User: The helicase domain of mouse ATP-dependent DNA helicase Q1 offers a binder an awkward surface: greasy helix faces and strand edges, broken up by flexible loops, lysines and an aspartate. A binder has to cover the oily parts without burying charge or leaving polar groups unsatisfied. Here are the sequences.
Target: INVTMARKDIFLVMPTGGGKSLCYQLPALCSDGFTLVICPLISLMEDQLMVLKQLGISATMLNASSSKEHVKWVHAEMVNKNSQLKLIYVTPEKIAKSKMFMSRLEKAYEAGRLTGAAVDEVHCCSQWGHDFRPDYKALGILKRQFPNASLMGLTATATNHVLKDVQKILCVGKCL
Starting binder, 67 residues: DKKEILRIILRILKNYVKKNKKAKKLVEKAINGSNKDMIDKIEEILKALGNKKRAKLAEKLIKKYLK

Here is the predicted structure of the unmutated complex.
């Protein structure tokens, strides 16, 4: 397991398994706000959400198939100071393409409710990696707009070249 | 390894406990101490943050993934 930290930002190179998700799920329970989790595959989100619900941990997701009612509920919870919601899962497309979501996220940040963001499969940011996804390149906005929210990048497979490229794309200076 | 993951989580938790002197002291003690009873140490940190319910949820989450 390789860990790179700069101030509030963390990059983890860890083997595939449940221990990787614990690294952002457990700290989310330590805050009064919520953690945004960016994940490239809805099936991976669904697997994690099923476990969290079985344990009684409040978590949800937003994707292209989410109903208008569900989106409205999530957007309300994001700024609700009494919300018990700890984890919100989104695809990178939501960050890249939804101005409404980003506006809501900014309001949550200003209210002190956005305490962190976790970018799973973070190697997808880099064209030099084995699984480049263009919408991941847009994720640099998270650090630029929300500098006080801890950014965590996680991958099972990344070279130093890919990790340096990812850090540049995500606008992360010295790691914490 | 379970213990390595829990130590990484302790390092991450330092950022979440900065404003709570009791929790900060517990995190620093756990980081500098042995790997014995690490789940109990994390639960104690969460209790110091003032939330027993979250401490129990954290224990369940750890056991689910690191059992």
């Amino acid at each position: 397991i390789n860990v790179t930290m700069a101030r509030k930002d963390i990059f983890l190179v860890m083997p595939t398994g449940g221990g990787k998700s614990l690294c952002y799920q457990l700290p989310a329970l330590c805050s009064d706000g919520f953690t945004l989790v960016i994940c490239p595959l809805i099936s991976l989100m669904e697997d994690q959400l099923m476990v969290l619900k079985q344990l009684g941990i409040s978590a949800t997701m937003l994707n292209a198939s989410s109903s208008k009612e569900h989106v409205k509920w999530v957007h309300a919870e994001m700024v609700n100071k009494n919300s018990q919601l700890k984890l919100i899962y989104v695809t990178p497309e939501k960050i890249a393409k939804s101005k409404m979501f980003m506006s809501r996220l900014e309001k949550a940040y200003e209210a002190g409710r956005l305490t962190g963001a976790a970018v799973d499969e973070v190697h997808c940011c880099s064209q030099w990696g084995h699984d480049f996804r263009p919408d991941y390149k847009a994720l640099g906005i998270l650090k630029r707009q929300f500098p006080n929210a801890s950014l965590m990048g996680l991958t099972a497979t990344a070279t130093n070249h890919v990790l340096k490229d990812v850090q540049k794309i995500l606008c992360v200076g010295k790691c914490l | 390894d379970k213990k390595e993951i829990l130590r990484i989580i302790l390092r991450i938790l330092k950022n979440y406990v900065k404003k709570n002197k009791k929790a900060k002291k517990l995190v620093e003690k756990a980081i500098n101490g042995s790997n014995k009873d690490m789940i109990d140490k994390i639960e104690e940190i969460l209790k110091a943050l003032g939330n027993k319910k979250r401490a129990k949820l954290a224990e369940k989450l750890i056991k689910k993934y690191l059992k």
Which parts of the binder meet the target?

Model: Helices 1 and 4 do most of the work, with help from helix 3. In helix 1, Ile8, Ile9, Ile12, Leu13 and Tyr16 lie against target residues such as Val3, Leu22, Pro27 and Met152. In helix 4, Leu57, Leu61, Ile62, Tyr65 and Leu66 cover the target's Leu22, Leu26, Val51 and Ile57, while Arg54 forms a salt bridge with the target's Asp32. All of this is computed, not measured: a model predicts each complex, and the binding changes come from scoring those predicted interfaces.

User: Step 1 is Leu46Phe+Ile62Leu. Leu46, in helix 3, touches only the target's Cys30, and Ile62, in helix 4, touches Leu26. What happens?

Model: The pair is predicted to improve binding, so it becomes the parent sequence. Phe46 keeps Cys30 and adds the target's Leu26 and Leu29; Leu62 keeps Leu26 and adds Leu22. The larger aromatic ring probably covers more of this oily surface, but the two mutations came together, so neither can claim the gain.

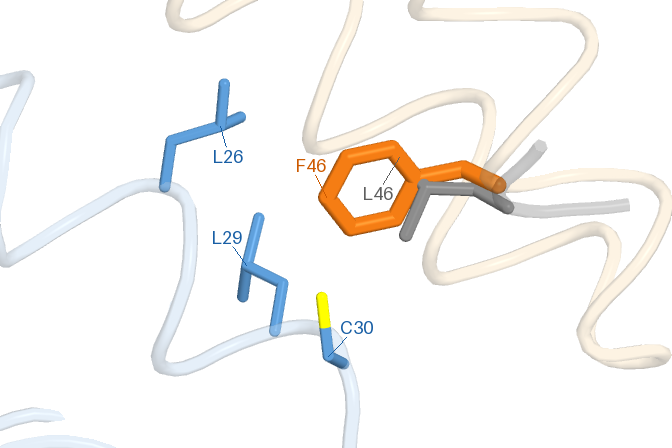
Leu46Phe beside the target's Leu26, Leu29 and Cys30, with the old side chain in gray, the new one in orange and the target in blue. In every panel, a dashed line is a polar contact in that particular model; the text counts only contacts that most of the models share.

User: Step 2 is Glu4Arg, near the start of helix 1, where Glu4 rests against the target's Ile1. Does reversing the charge matter?

Model: Predicted binding stays about the same, and the parent sequence is unchanged. Arg4 still lies against Ile1 and adds a hydrogen bond to that residue's backbone. One extra polar contact at the edge of the interface may simply be worth little.

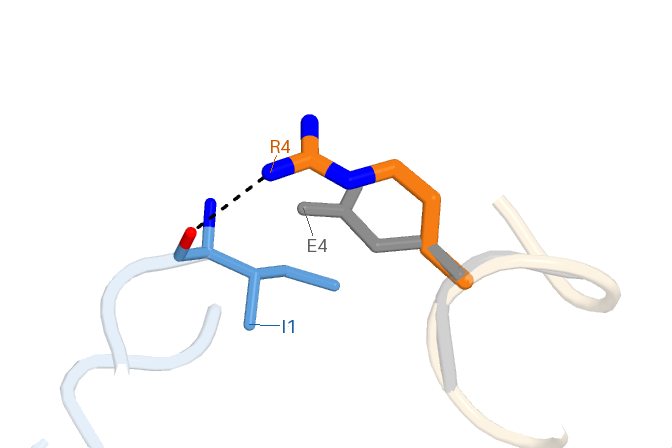
Glu4Arg next to the target's Ile1.

User: Step 3 combines Glu4Arg+Arg54Leu+Leu61Thr+Tyr65Arg. The last three sit in helix 4: Arg54 pairs with the target's Asp32, Leu61 reaches Leu22, Gln25, Leu26, Leu55 and Ile57, and Tyr65 covers Leu22 and Val51. What does the model say?

Model: This set is predicted to impair binding severely, and it is dropped. Leu54 loses the salt bridge, and Thr61 keeps only the target's Leu26 and Leu55. Arg65 gains hydrogen bonds to Ser21 and Gln25 but gives up Val51. A likely reason is the loss of both greasy cover and a charge pair, though the damage can't be divided among the four.

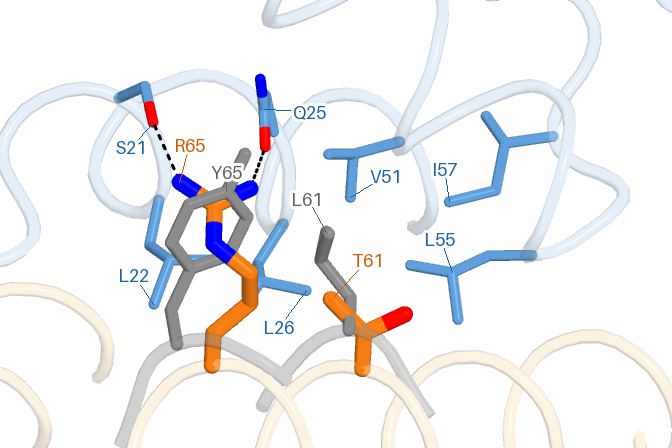
Leu61Thr and Tyr65Arg facing the target's Ser21, Leu22, Gln25, Leu26, Val51, Leu55 and Ile57.

User: Step 4 brings in four tryptophans: Asn15Trp+Leu49Trp+Ala58Trp+Leu61Trp. Asn15 hydrogen-bonds to the backbone of the target's Arg7, Leu49 touches Cys30, Ala58 grazes Leu26 and Leu29, and Leu61 is the broad contact just described. Is more aromatic surface useful?

Model: Not in this form: binding is predicted to be far weaker, and the parent sequence stands. The model can't place any of the four tryptophans reliably against the target, so there are no new contacts to interpret. Their bulk may be too much for the space available, especially in place of a small alanine, but that is a guess about the set as a whole.

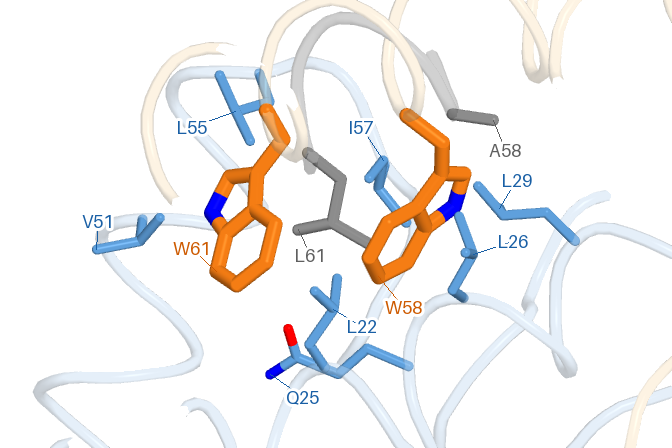
Leu61Trp and Ala58Trp laid onto the earlier design's pose, near the target's Leu22, Leu26, Leu29 and Leu55.

User: Step 5 is Val17Phe+Ile42Leu+Tyr65His+Leu66Lys. Val17 in helix 1 grazes the target's Cys30, Ile42 in helix 3 grazes Leu26, and Leu66 near the end of helix 4 sits on Leu22. How does that set fare?

Model: It is predicted to impair binding, so none of it is kept. Phe17 makes a firmer contact with Cys30, but Leu42 has no lasting contact, His65 loses the target's Val51, and Lys66 lets go of Leu22. Putting a charged lysine where a leucine met a leucine is a plausible part of the cost, but the set doesn't isolate it.

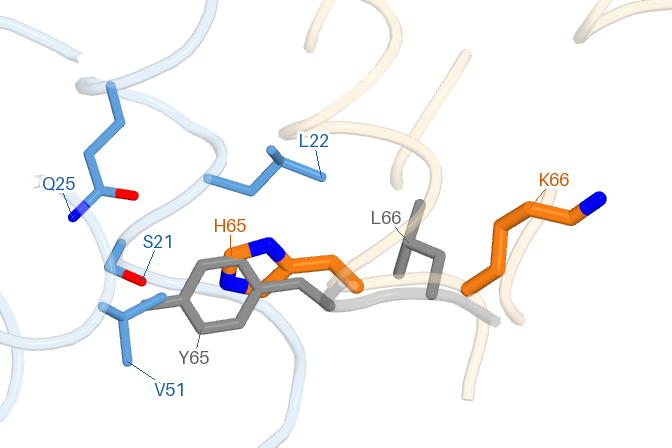
Tyr65His and Leu66Lys near the target's Ser21, Leu22, Gln25 and Val51.

User: Step 6 is Leu13Met+Tyr65Ser. Leu13, in helix 1, touches the target's Pro27; Tyr65 again covers Leu22 and Val51. What changes?

Model: Predicted binding hardly moves, and the parent sequence stays. Met13 keeps Pro27 and adds the target's Cys30, while Ser65 keeps Leu22 but loses Val51. The greasy contact gained at one position may offset the one lost at the other; the pair can't settle that.

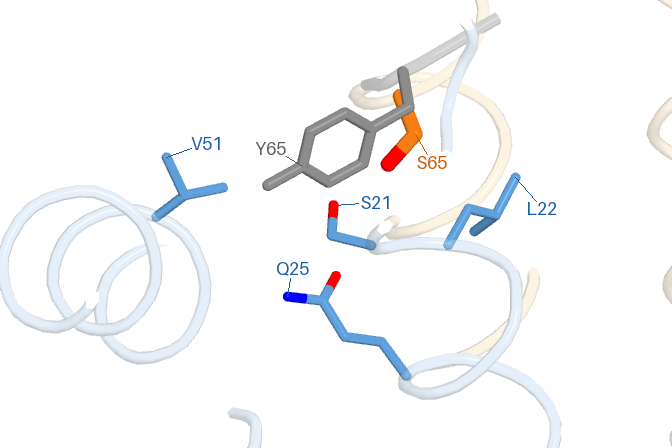
Tyr65Ser near the target's Ser21, Leu22, Gln25 and Val51.

User: Step 7 is Asn15Ile alone. Asn15 is in helix 1, hydrogen-bonded to the backbone of the target's Arg7. Is a greasy side chain any better there?

Model: The model sees no real difference, so the asparagine remains in the parent sequence. Ile15 gives up the hydrogen bond and lies instead against the target's Lys8 and Ile10. One kind of contact seems to replace the other at roughly equal value.

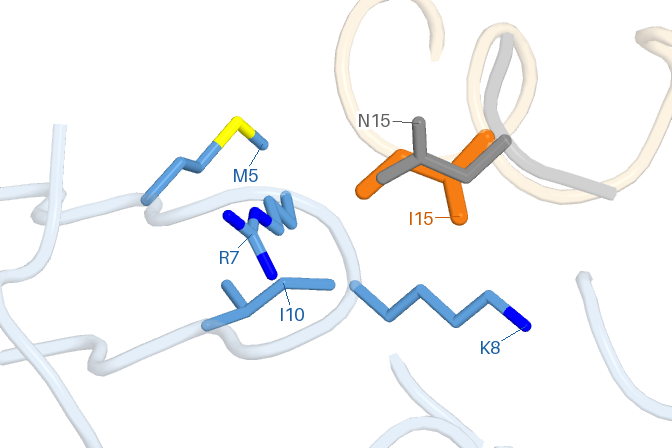
Asn15Ile among the target's Met5, Arg7, Lys8 and Ile10.

User: Step 8 is Ile5Leu, also alone. Ile5 sits early in helix 1 and makes only light contact with the target's Ile1, Met14 and Gly19. Can such a small mutation matter?

Model: Yes, it is predicted to improve binding, and Leu5 joins the parent sequence. The contacts remain light but now extend to the target's Gly18, Leu22 and Cys23. Leucine and isoleucine are equally large and greasy, so the side chain's shape is the likeliest difference.

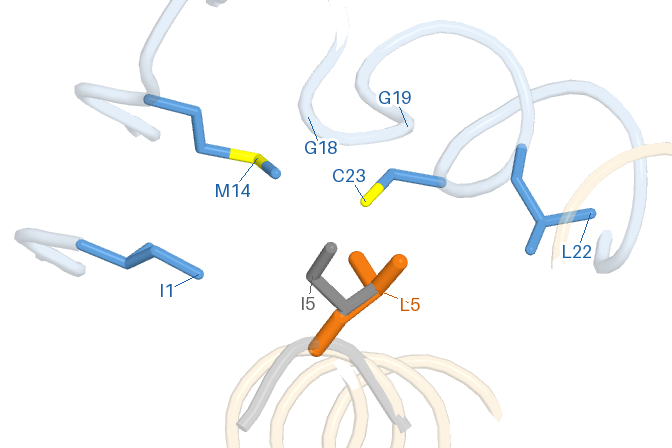
Ile5Leu near the target's Ile1, Met14, Gly18, Gly19, Leu22 and Cys23.

User: Step 9 tries Glu4Arg again, now beside Leu5. Does the new neighbor alter the answer?

Model: No, predicted binding is again about the same, and Glu4 stays. Arg4 touches the target's Ile1 just as Glu4 does, this time without the backbone hydrogen bond. With the contact so little changed, a flat result is unsurprising.

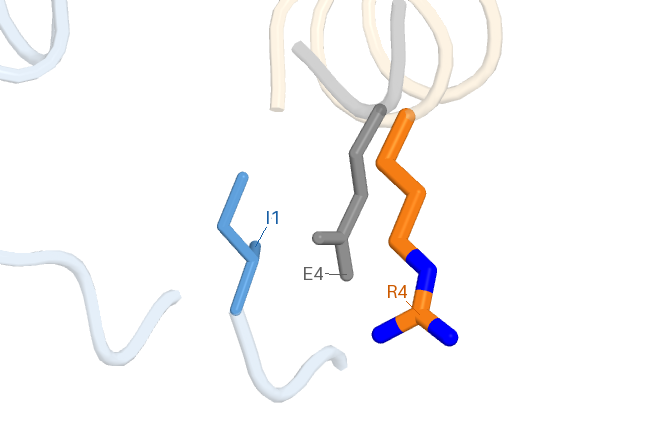
Glu4Arg next to the target's Ile1, in the parent sequence that carries Leu5.

User: Step 10 is Arg11Tyr+Ile12Arg+Ile42Phe+Leu66Ile. In helix 1, Arg11 lies on the target's Met5, and Ile12 fits among Ile10, Cys23, Pro27 and Met152. Ile42 and Leu66 are as before. What is the result?

Model: The combination is predicted to impair binding, and the parent sequence is kept. Arg12 wins hydrogen bonds to Ser150 and to the backbone of Ala117, yet loses Cys23. Tyr11 still meets Met5, Phe42 gains Leu26, and Ile66 holds Leu22. Placing a charge among greasy target residues is the likeliest problem, though three other mutations came with it.

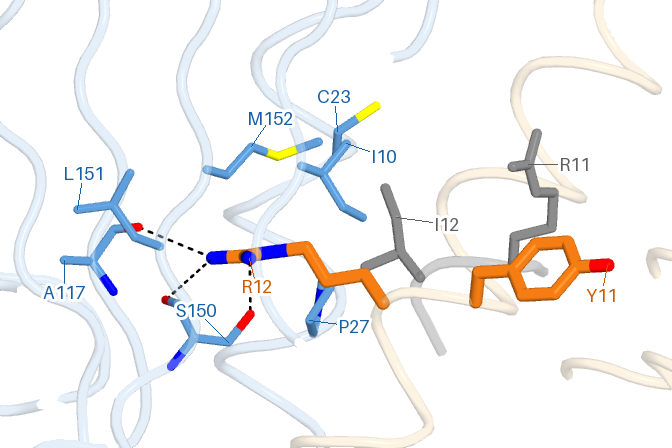
Ile12Arg and Arg11Tyr near the target's Ile10, Cys23, Pro27, Ala117, Ser150 and Met152.

User: Step 11 is Leu57Phe. Leu57, in helix 4, covers the target's Gly56 and Ile57. Does a ring add anything?

Model: Almost nothing, by the model's reckoning, and the parent sequence doesn't change. Phe57 keeps both contacts and adds the target's Leu29. The contacts don't explain why that extra cover brings no gain.

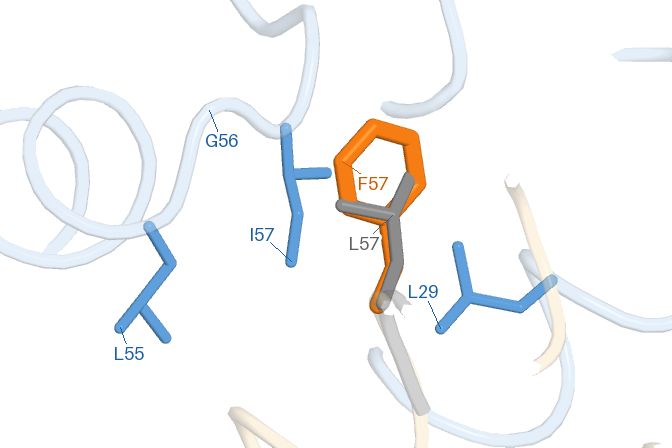
Leu57Phe near the target's Leu29, Leu55, Gly56 and Ile57.

User: Step 12 is Glu4Arg+Asn15Ile+Lys24Ser+Lys64Tyr. Two of these have been seen before. Lys24, in helix 2, has no steady contact, and Lys64, in helix 4, lies along the target's Val51 and Leu55. What do they do together?

Model: Together they are predicted to improve binding, and all four enter the parent sequence. Arg4 hydrogen-bonds to the backbone of the target's Ile1, Ile15 settles on Lys8 and Ile10, and Tyr64 keeps Val51 and Leu55. Ser24 still touches nothing. An aromatic ring may suit that greasy pair better than a charged lysine, but no single mutation can be given the credit.

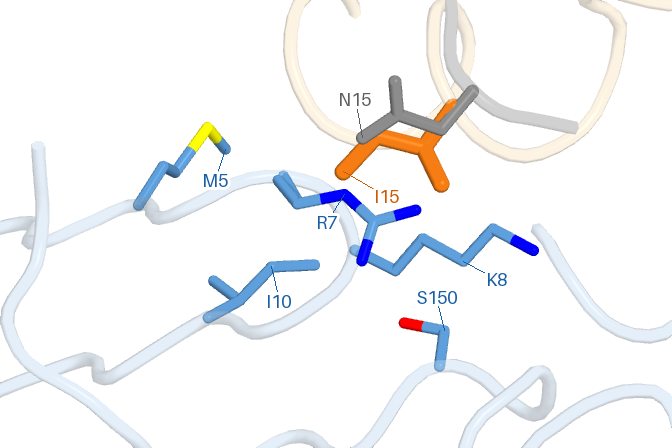
Asn15Ile near the target's Met5, Arg7, Lys8, Ile10 and Ser150.

User: Step 13 is Arg11Leu, on the same helix 1 position that rests on the target's Met5. Does removing the charge help?

Model: The prediction is essentially level, so Arg11 stays. Leu11 also rests on Met5, and neighboring Ile15 now touches it too. Arginine's long carbon chain can cover a methionine much as leucine does, which may be why neither stands out.

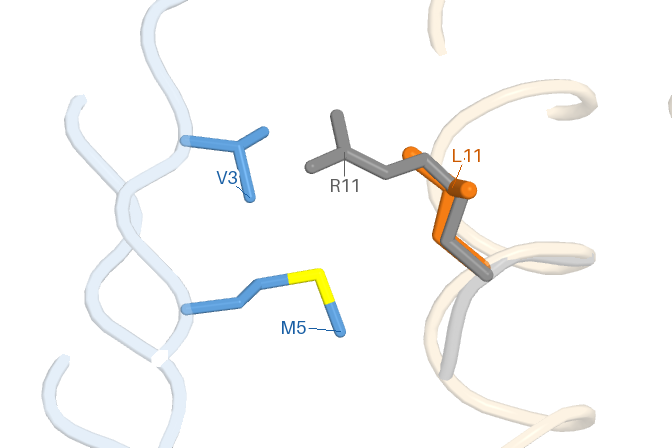
Arg11Leu near the target's Val3 and Met5.

User: Step 14 is Ile12Met+Tyr64Val, one position in helix 1 and one in helix 4. Both replacements are still greasy. Is that enough?

Model: Apparently not: the pair is predicted to impair binding, and the parent sequence holds. Met12 loses the target's Cys23 and Pro27, keeping Ile10 and Met152, while Val64 loses Val51 and keeps Leu55. Less greasy cover at both positions is a reasonable explanation, with the shares unknown.

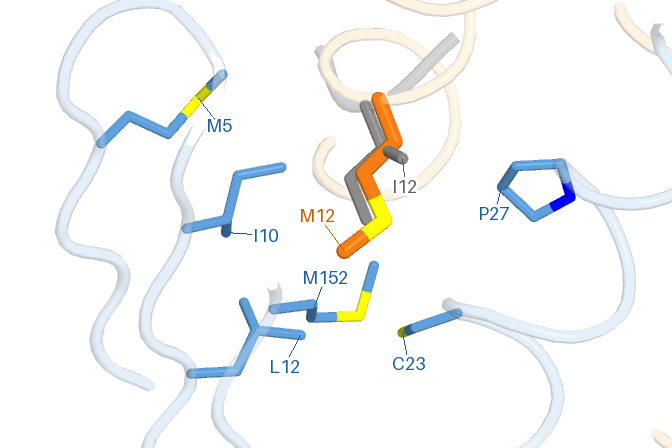
Ile12Met near the target's Ile10, Cys23, Pro27 and Met152.

User: Step 15 is Leu57Ala, which trims the helix 4 side chain that covers the target's Gly56 and Ile57. What does the smaller residue do?

Model: Predicted binding is about the same, and Leu57 remains. Ala57 still touches Ile57 but no longer Gly56. This contact seems to add little, since neither enlarging nor shrinking the side chain shifts the prediction much.

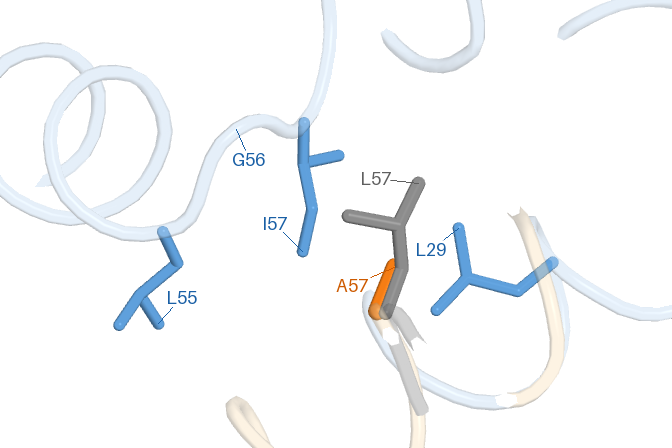
Leu57Ala near the target's Leu29, Leu55, Gly56 and Ile57.

User: That closes the series. Which sequence comes out best?

Model: The parent sequence set at step 12, which is predicted to bind far better than the starting design. It carries Glu4Arg, Ile5Leu, Asn15Ile, Lys24Ser, Leu46Phe, Ile62Leu and Lys64Tyr. Whether it binds in reality is unknown.
Best design: DKKRLLRIILRILKIYVKKNKKASKLVEKAINGSNKDMIDKIEEIFKALGNKKRAKLAEKLLKYYLK

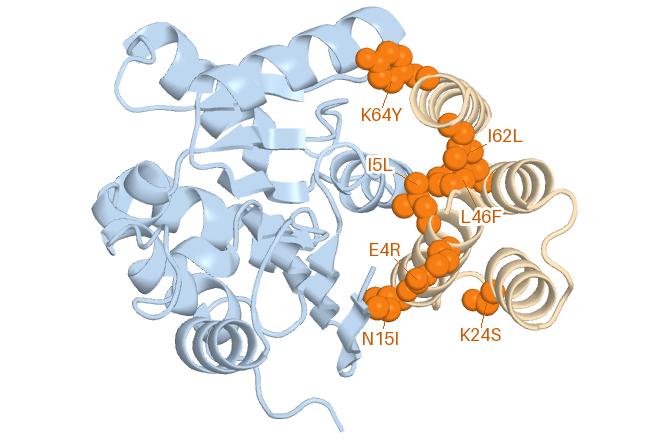
The whole final complex, with the target in pale blue, the binder in pale orange and the side chains that differ from the start as orange spheres.

User: What, then, does this target want from a binder?

Model: The predictions favor a greasy core carried by helices 1 and 4. In helix 1, Ile8, Ile9, Ile12 and Leu13 supply it; arginine or methionine at 12 appears only in sets that do worse, while Leu13Met is tolerated alongside Tyr65Ser. Leucine at 5 is the clearest single preference, because it was tested alone.

In helix 4, Leu61 looks important, since threonine and tryptophan there both belong to badly weakened sets. Leucine at 66 and Arg54, paired with the target's Asp32, also look worth keeping, on similarly shared evidence. Tyrosine at 64 and phenylalanine at 46 in helix 3 suit the oily patches, though each arrived with other mutations.

Some positions are forgiving. Residue 57 accepts leucine, phenylalanine or alanine, residue 11 accepts arginine or leucine, and Glu4Arg changes little by itself. Asn15Ile is also neutral alone, though it belongs to a set that helps. Tyr65 is less clear: serine passes in one pair, while histidine and arginine appear in weaker sets.

What to avoid, as far as the predictions go, is putting charge into the greasy center, giving up several greasy contacts at once, or adding many tryptophans together. New hydrogen bonds don't reliably make up for lost greasy cover.